# Mutations in a minibinder against a C-type lysozyme inhibitor domain

The target is a C-type lysozyme inhibitor domain-containing protein from Rhodobacterales.

Target sequence: MRSKDLVLSAGLVLCAGVAMADEMPQMTPAPEVFHYVCDRGVGIDAVYTGTDDAPAAVIYAEGRLISMSQAVSASGARYAEAAGASGYEWWTKGDTATLSYFDANYGESVTLFAFCNVAE

Starting binder sequence: PPKSRFPYSDEEADELISEVYYIIADVVDNADDYDSFDDLLDEILYRIRYDVGLEDEDAYYIIDDVAHDLQMDPDADPDVLRAANALLRRLRQ

A model of the two together, with the target as the first chain:
């Protein structure tokens, strides 16, 4: 450790970028945007976000951004604007999706745009 | 993950969706064998519980998936969809 005192002092200040880079937050990649084309050529854009334990989606449909959290479904992924209340639902199955509006008073959904497919 | 709140894999769910669809369709196709619409729905739930082995909480989500698929199919029998929706209303209560 004969040069440790001098190299360590200069190395920590000048080369601490590697150690400080290990402690610095890394830039998170921008989320992917999925472009869907539905019946009648209607476009809907979706971003899937949240965590594995709390998946979420934001879609652009009907002239607005719609923020949704995942609801329970037997297959695919179902996203709902409001738990237990009326609101938009986005149900994906592979590369396909459906936009519906859930009416909590009747417990039924009305389909708004069907056969939405991811476009390239 | 959605699977931790629903205890079946995607592959198992697809099989259950098919089995439950055929139960609903078969009972509806023989609707004349039942004294009332409620008796028809009771038979469907009985077969789902005891022939398929689904508890009502899990059956709800399978039937919901069946109803979604029927709603998207223009050739679907409207009486089968009506029965599926009635089952969902019953199970939701």
């Amino acid at each position: 450790m004969r040069s440790k005192d001098l190299v360590l002092s200069a190395g920590l200040v000048l080369c601490a970028g590697v150690a400080m880079a290990d402690e610095m937050p890394q830039m998170t990649p921008a989320p992917e945007v999925f472009h869907y084309v539905c019946d009648r050529g209607v476009g809907i854009d979706a971003v899937y976000t949240g965590t594995d334990d709390a998946p979420a989606a934001v879609i652009y449909a009907e002239g607005r951004l719609i923020s949704m959290s995942q609801a329970v479904s037997a297959s695919g992924a179902r996203y709902a604007e409001a738990a237990g209340a009326s609101g938009y639902e986005w149900w994906t199955k592979g590369d396909t999706a459906t936009l519906s509006y859930f009416d909590a008073n009747y417990g039924e959904s009305v389909t708004l745009f069907a056969f939405c497919n991811v476009a390239e | 993950p959605p699977k931790s709140r629903f205890p079946y894999s995607d592959e198992e769910a697809d099989e259950l969706i098919s089995e439950v669809y055929y139960i609903i369709a078969d009972v509806v196709d023989n609707a004349d064998d039942y004294d009332s619409f409620d008796d028809l729905l009771d038979e469907i739930l009985y077969r789902i519980r005891y022939d398929v082995g689904l508890e009502d909480e899990d059956a709800y989500y399978i039937i919901d998936d069946v109803a979604h698929d029927l709603q998207m199919d223009p050739d679907a029998d409207p009486d089968v969809l009506r029965a599926a929706n009635a089952l969902l209303r019953r199970l939701r209560q």

All structures and changes in binding described here are computed predictions rather than measurements.

## Trial 1: R92→L

R92→L, in binder helix 4, is flagged as making little difference to predicted affinity. The arginine lies against target G107 and hydrogen-bonds to its backbone, whereas leucine finds no lasting contact. The hydrogen bond from binder Q71 to the backbone of target S109 also disappears, so both bonds seem dispensable here. The starting design remains the reference, the best design so far, on which each mutation is made.

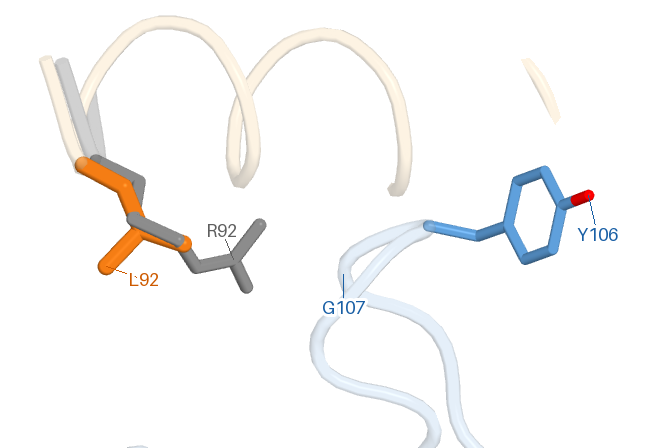
R92→L beside target Y106 and G107, with the old side chain in gray, the new one in orange and target residues in blue. The close-ups each come from a single predicted structure, whose polar contacts are dashed; the description keeps to bonds found in a majority of the models.

## Trial 2: H68→N

The H68→N variant shows a predicted loss of affinity. Histidine, on binder helix 3, rests against the target strand residues W91 and T98; with asparagine, the binder cannot be placed reliably. The smaller amide probably fails to replace the flat surface that an imidazole ring offers a tryptophan.

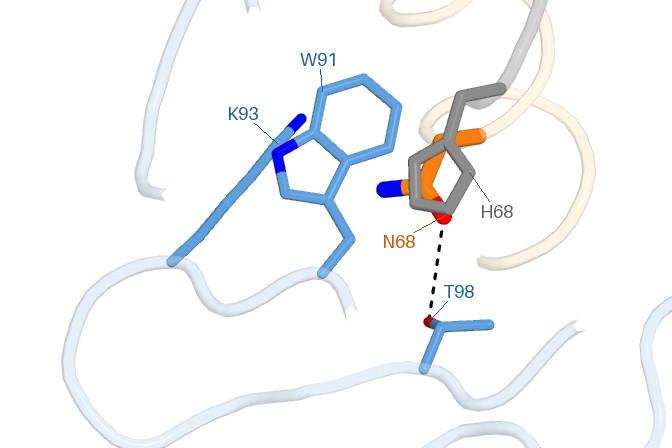
H68→N with target W91, K93 and T98.

## Trial 3: I17→M

For the I17→M variant, the computed strength of binding falls. Isoleucine, in binder helix 1, only grazes target S75, yet methionine leaves the complex without a dependable arrangement. So faint a contact hardly explains the result, although exchanging a branched side chain for a flexible one might disturb the binder's own packing.

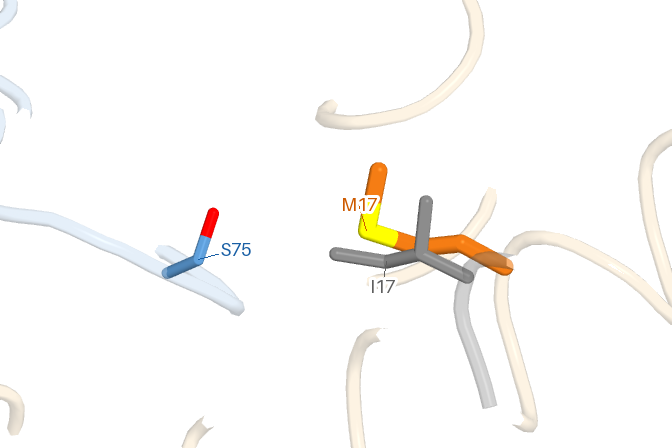
I17→M beside target S75.

## Trial 4: D64→V

The predicted binding outlook for D64→V is neutral. Aspartate, on binder helix 3, forms a salt bridge with target R78 and lies against target W91. Valine keeps only the tryptophan contact, which suggests that the charge pair adds little or that nonpolar packing compensates for it. The reference keeps aspartate.

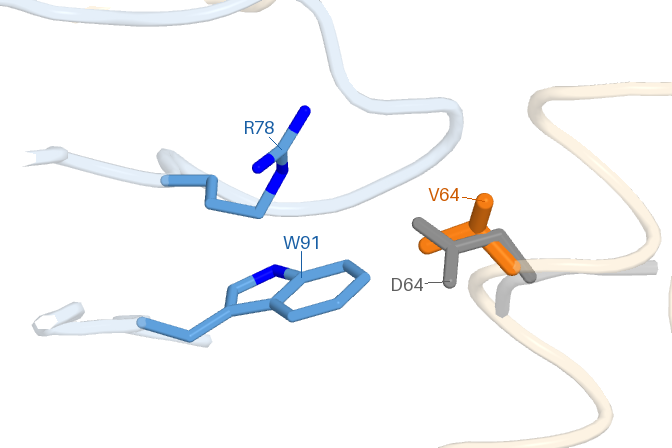
D64→V with target R78 and W91.

## Trial 5: H68→Q

H68→Q is flagged for a predicted drop in affinity. The binder again gives up the ring that meets target W91 and T98, and again its position becomes uncertain. Glutamine reaches farther than asparagine, so extra length and hydrogen-bonding ability appear insufficient to replace histidine.

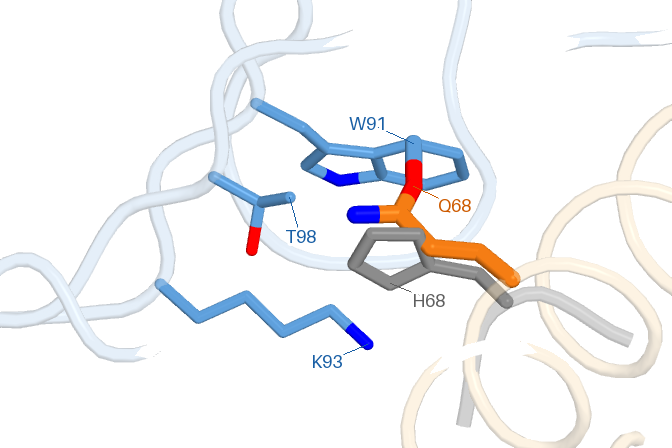
H68→Q with target W91, K93 and T98.

## Trial 6: D10→E

The D10→E variant shows a predicted gain in affinity. Neither acid holds a steady contact with the target in this comparison, so the contacts do not explain the gain. The site lies in binder helix 1, where glutamate's greater helical propensity may help. This variant becomes the reference.

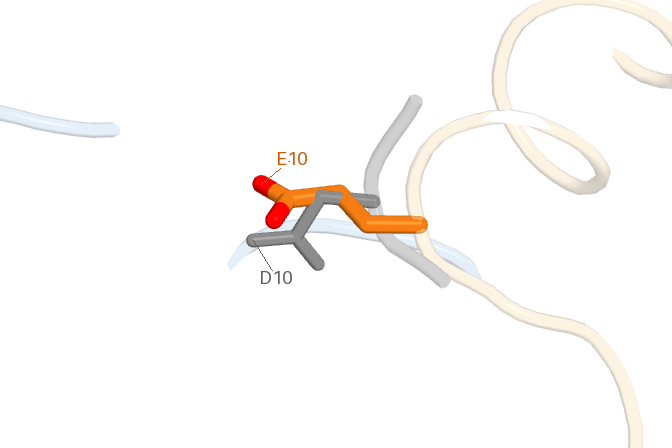
D10→E, with no target residue near enough to be drawn.

## Trial 7: Y61→M

For the Y61→M variant, the modelled strength of binding falls sharply. Tyrosine, on binder helix 3, covers V72 in a target loop, and with methionine no well-defined complex emerges. Since methionine is also hydrophobic, the breadth and rigidity of the aromatic ring probably matter.

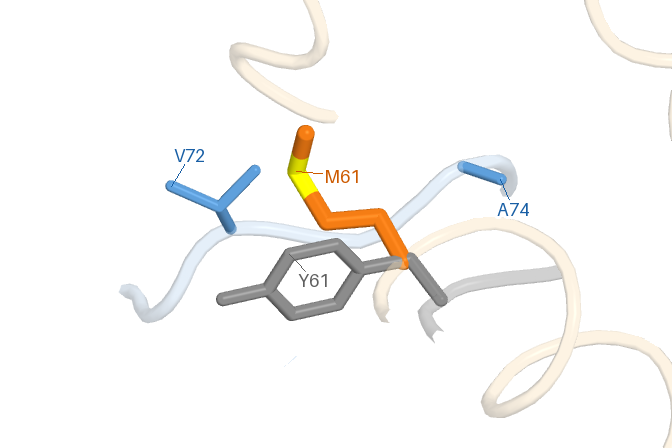
Y61→M with target V72 and A74.

## Trial 8: R5→K

The binding outlook for R5→K is computed to be about unchanged. In the reference, this binder loop arginine only brushes target V72, and lysine does the same. Both the positive charge and the marginal contact survive, and the mutation is not carried forward.

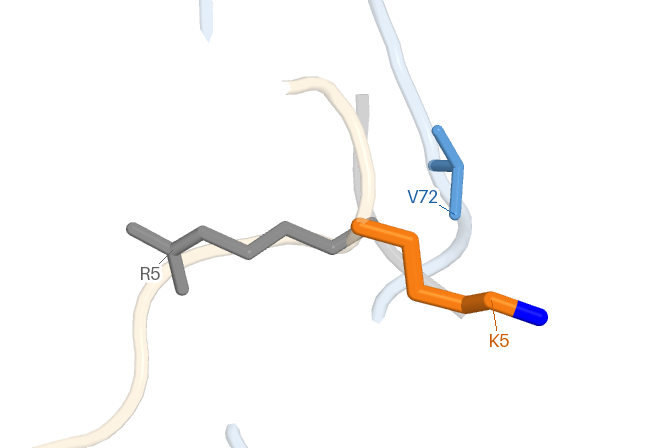
R5→K beside target V72.

## Trial 9: R92→T

R92→T is flagged for a predicted loss of affinity. In the current reference, the arginine lies against target F102 and G107 and hydrogen-bonds to the G107 backbone. Threonine keeps none of this, and the binder shifts on the target.

Leucine also lacks steady contacts here but is tolerated in the starting design, so lost contacts alone are an incomplete explanation. The β-branched threonine may suit helix 4 less well, or the changed background may matter.

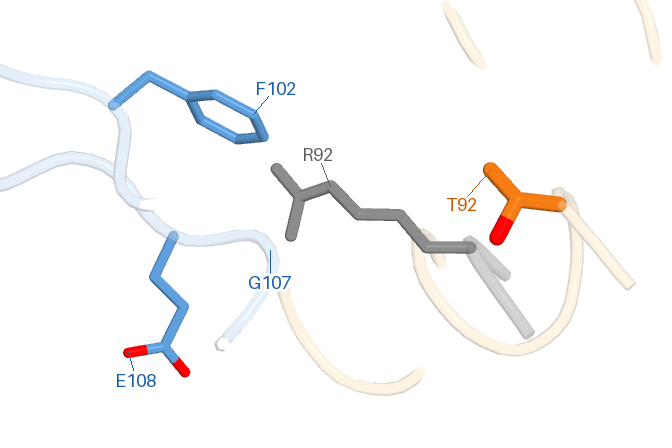
R92→T with target F102, G107 and E108.

## Trial 10: D64→Q

The D64→Q variant shows a large predicted gain in affinity. Glutamine replaces the salt bridge to target R78 with a hydrogen bond, and it lies along R78 as well as target W91. Elsewhere, binder R89 gains a contact with target Y106.

Together with the neutral result for valine, this suggests that the site needs no negative charge. A longer neutral side chain may fit better because it combines packing with a polar interaction and is cheaper to desolvate than a carboxylate. The reference now carries D10→E + D64→Q.

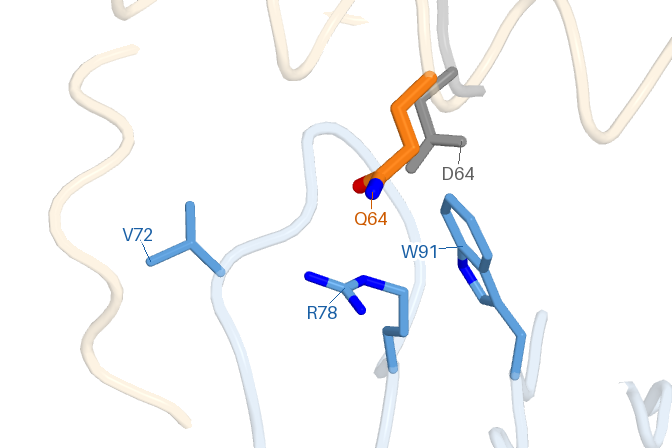
D64→Q with target V72, R78 and W91.

## Trial 11: P2→D

For the P2→D variant, the expected strength of binding declines. Neither residue, in the binder's N-terminal loop, engages the target consistently, but binder R89 loses its contact with target Y106. The effect seems indirect, and the contacts do not reveal how it arises.

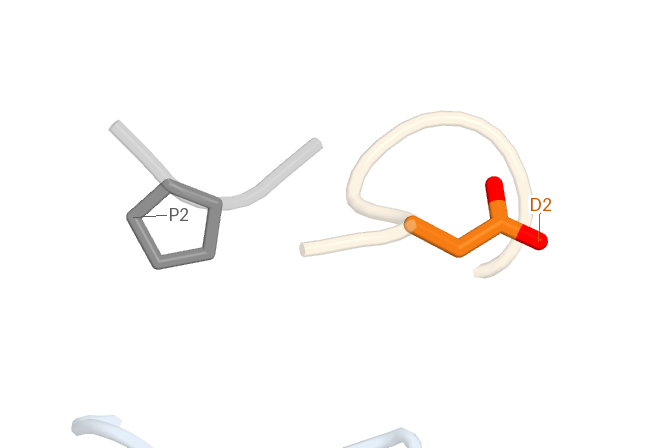
P2→D, with the old binder superimposed on the new pose and no target residue near enough to be drawn.

## Trial 12: M72→L

The predicted binding outlook for M72→L is favorable. Methionine, on binder helix 3, sits against target T98, T111, A114 and F115, whereas leucine only skims the same residues. More contact is therefore an unlikely cause. A shorter, less flexible side chain that favors a helix may simply be easier to accommodate. The mutation joins the reference.

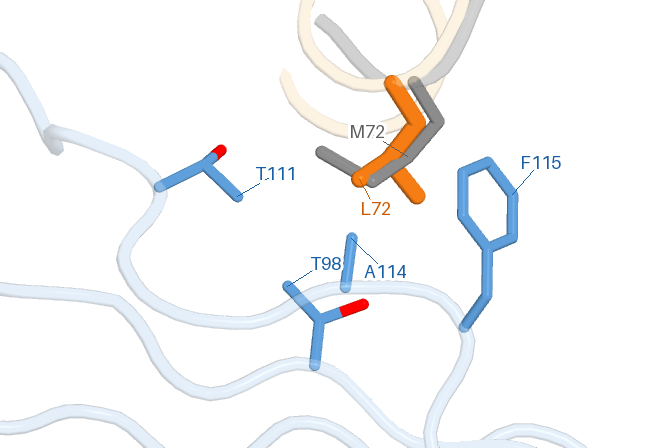
M72→L with target T98, T111, A114 and F115.

## Trial 13: L72→F

L72→F is flagged for a large predicted loss of affinity. Phenylalanine restores close packing with target T98, T111, A114 and F115, and binder R92 gains contact with target G107. However, binder E10 and Q71 lose their hydrogen bonds to the backbones of target G76 and S109, respectively. The bulky ring may fill its own site at the expense of the overall fit. Leucine, with the lightest contact of the residues tried here, is retained.

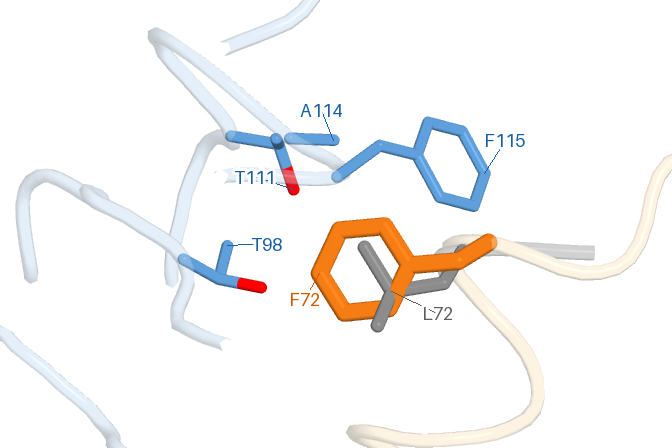
L72→F with target T98, T111, A114 and F115.

## Trial 14: H68→Y

The H68→Y variant shows lower predicted affinity. Tyrosine preserves the packing against target W91 and T98, reaches target K93 and hydrogen-bonds to T98, while binder R92 gains a hydrogen bond to the backbone of target G107. These additions do not explain the loss. Read alongside the amide variants, they suggest that a ring helps seat the binder and that histidine's smaller ring fits better.

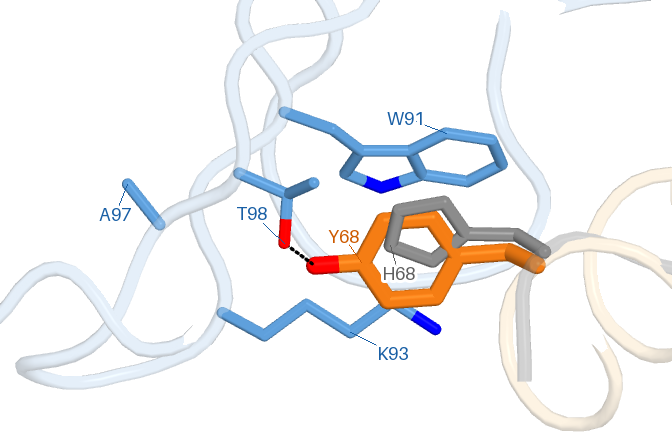
H68→Y with target W91, K93, A97 and T98.

## Trial 15: Q71→F

For the Q71→F variant, the computed strength of binding drops steeply. Glutamine, on binder helix 3, hydrogen-bonds to the backbone of S109 in a target strand; phenylalanine cannot, and leans on target T111 instead. Binder L72 gains packing with target F115, and binder R92 gains packing and a backbone hydrogen bond with target G107, but binder E10 loses its bond to target G76. As at position 72, a large ring seems to alter how the whole binder sits.

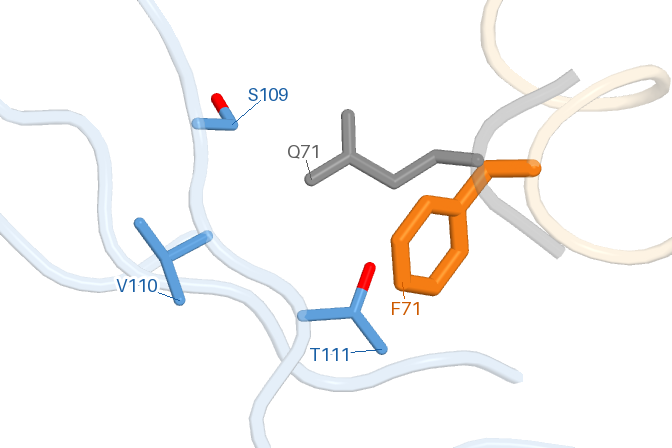
Q71→F with target S109, V110 and T111.

## Trial 16: E10→K

The modelled binding outlook for E10→K is neutral. In this reference, glutamate touches target S75 and hydrogen-bonds to the backbone of target G76, while lysine makes no persistent contact. Neither the negative charge nor the bond appears essential, so losing that bond is unlikely by itself to explain the two phenylalanine results. The reference keeps glutamate.

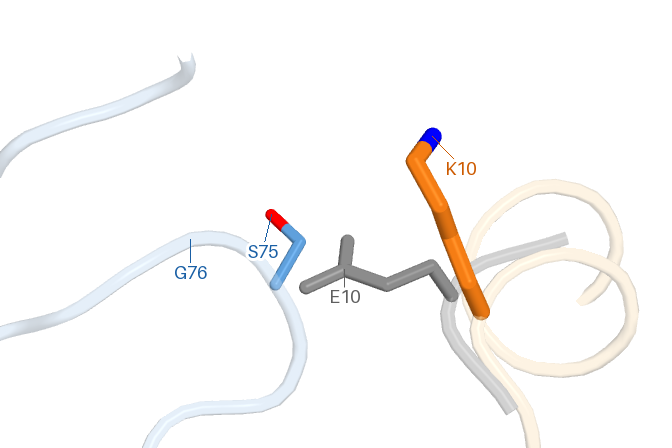
E10→K with target S75 and G76.

## Trial 17: Q71→P

Q71→P is flagged as leaving predicted affinity about the same. Proline gives up the hydrogen bond to target S109 and makes only glancing contact with target T111. It usually disrupts helices, but may be tolerated this near the end of helix 3. The penalty for phenylalanine here thus more plausibly reflects bulk than the missing bond. The reference is unchanged.

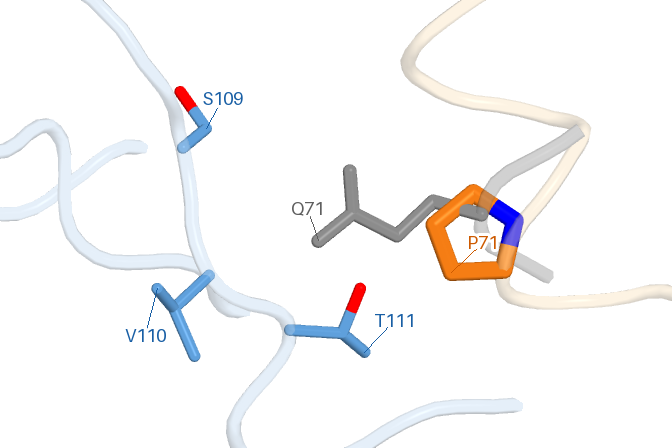
Q71→P with target S109, V110 and T111.

## D10→E + D64→Q + M72→L

The best design overall carries these three mutations. Its predicted binding is far better than that of the starting design, and its interface is modelled with confidence.

Final binder sequence: PPKSRFPYSEEEADELISEVYYIIADVVDNADDYDSFDDLLDEILYRIRYDVGLEDEDAYYIIQDVAHDLQLDPDADPDVLRAANALLRRLRQ

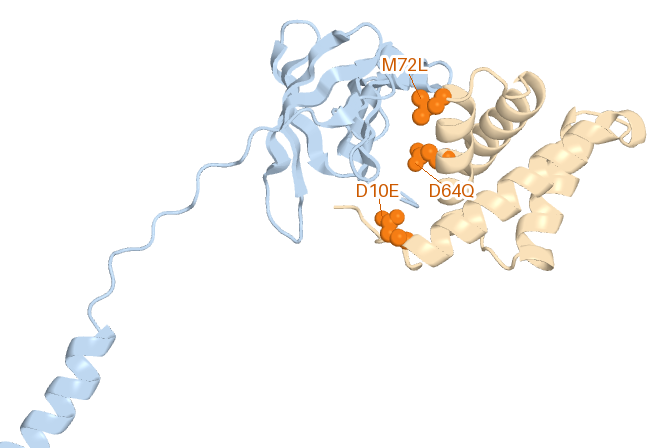
The whole final complex, with the target in pale blue, the binder in pale orange and the side chains that differ from the start as orange spheres.

The predictions favor an interface carried by binder helix 3, with tyrosine at 61 over target V72, histidine at 68 against target W91 and T98, and a long neutral amide at 64 along target R78 and W91. At 72 they prefer a moderately sized aliphatic residue in light contact. Binder D65 and D69 form salt bridges with target K93, and D65 also hydrogen-bonds to target S75 and contacts A74 and W91, although neither acid is tested by mutation.

At the margins, binder F6 and A13 meet the target loop around A74, and binder N85 and R89 meet target E108; these are likewise untested. Binder position 10 favors glutamate over aspartate but accepts lysine, position 5 accepts either arginine or lysine, and position 71 accepts glutamine or proline.

The predictions argue against phenylalanine at binder positions 71 and 72 and methionine at 61 most strongly. They also disfavor amides or tyrosine at 68, methionine at 17, aspartate at 2 and threonine at 92. Overall, they favor keeping the existing rings at 61 and 68 and matching each side chain to the space available over simply adding contacts.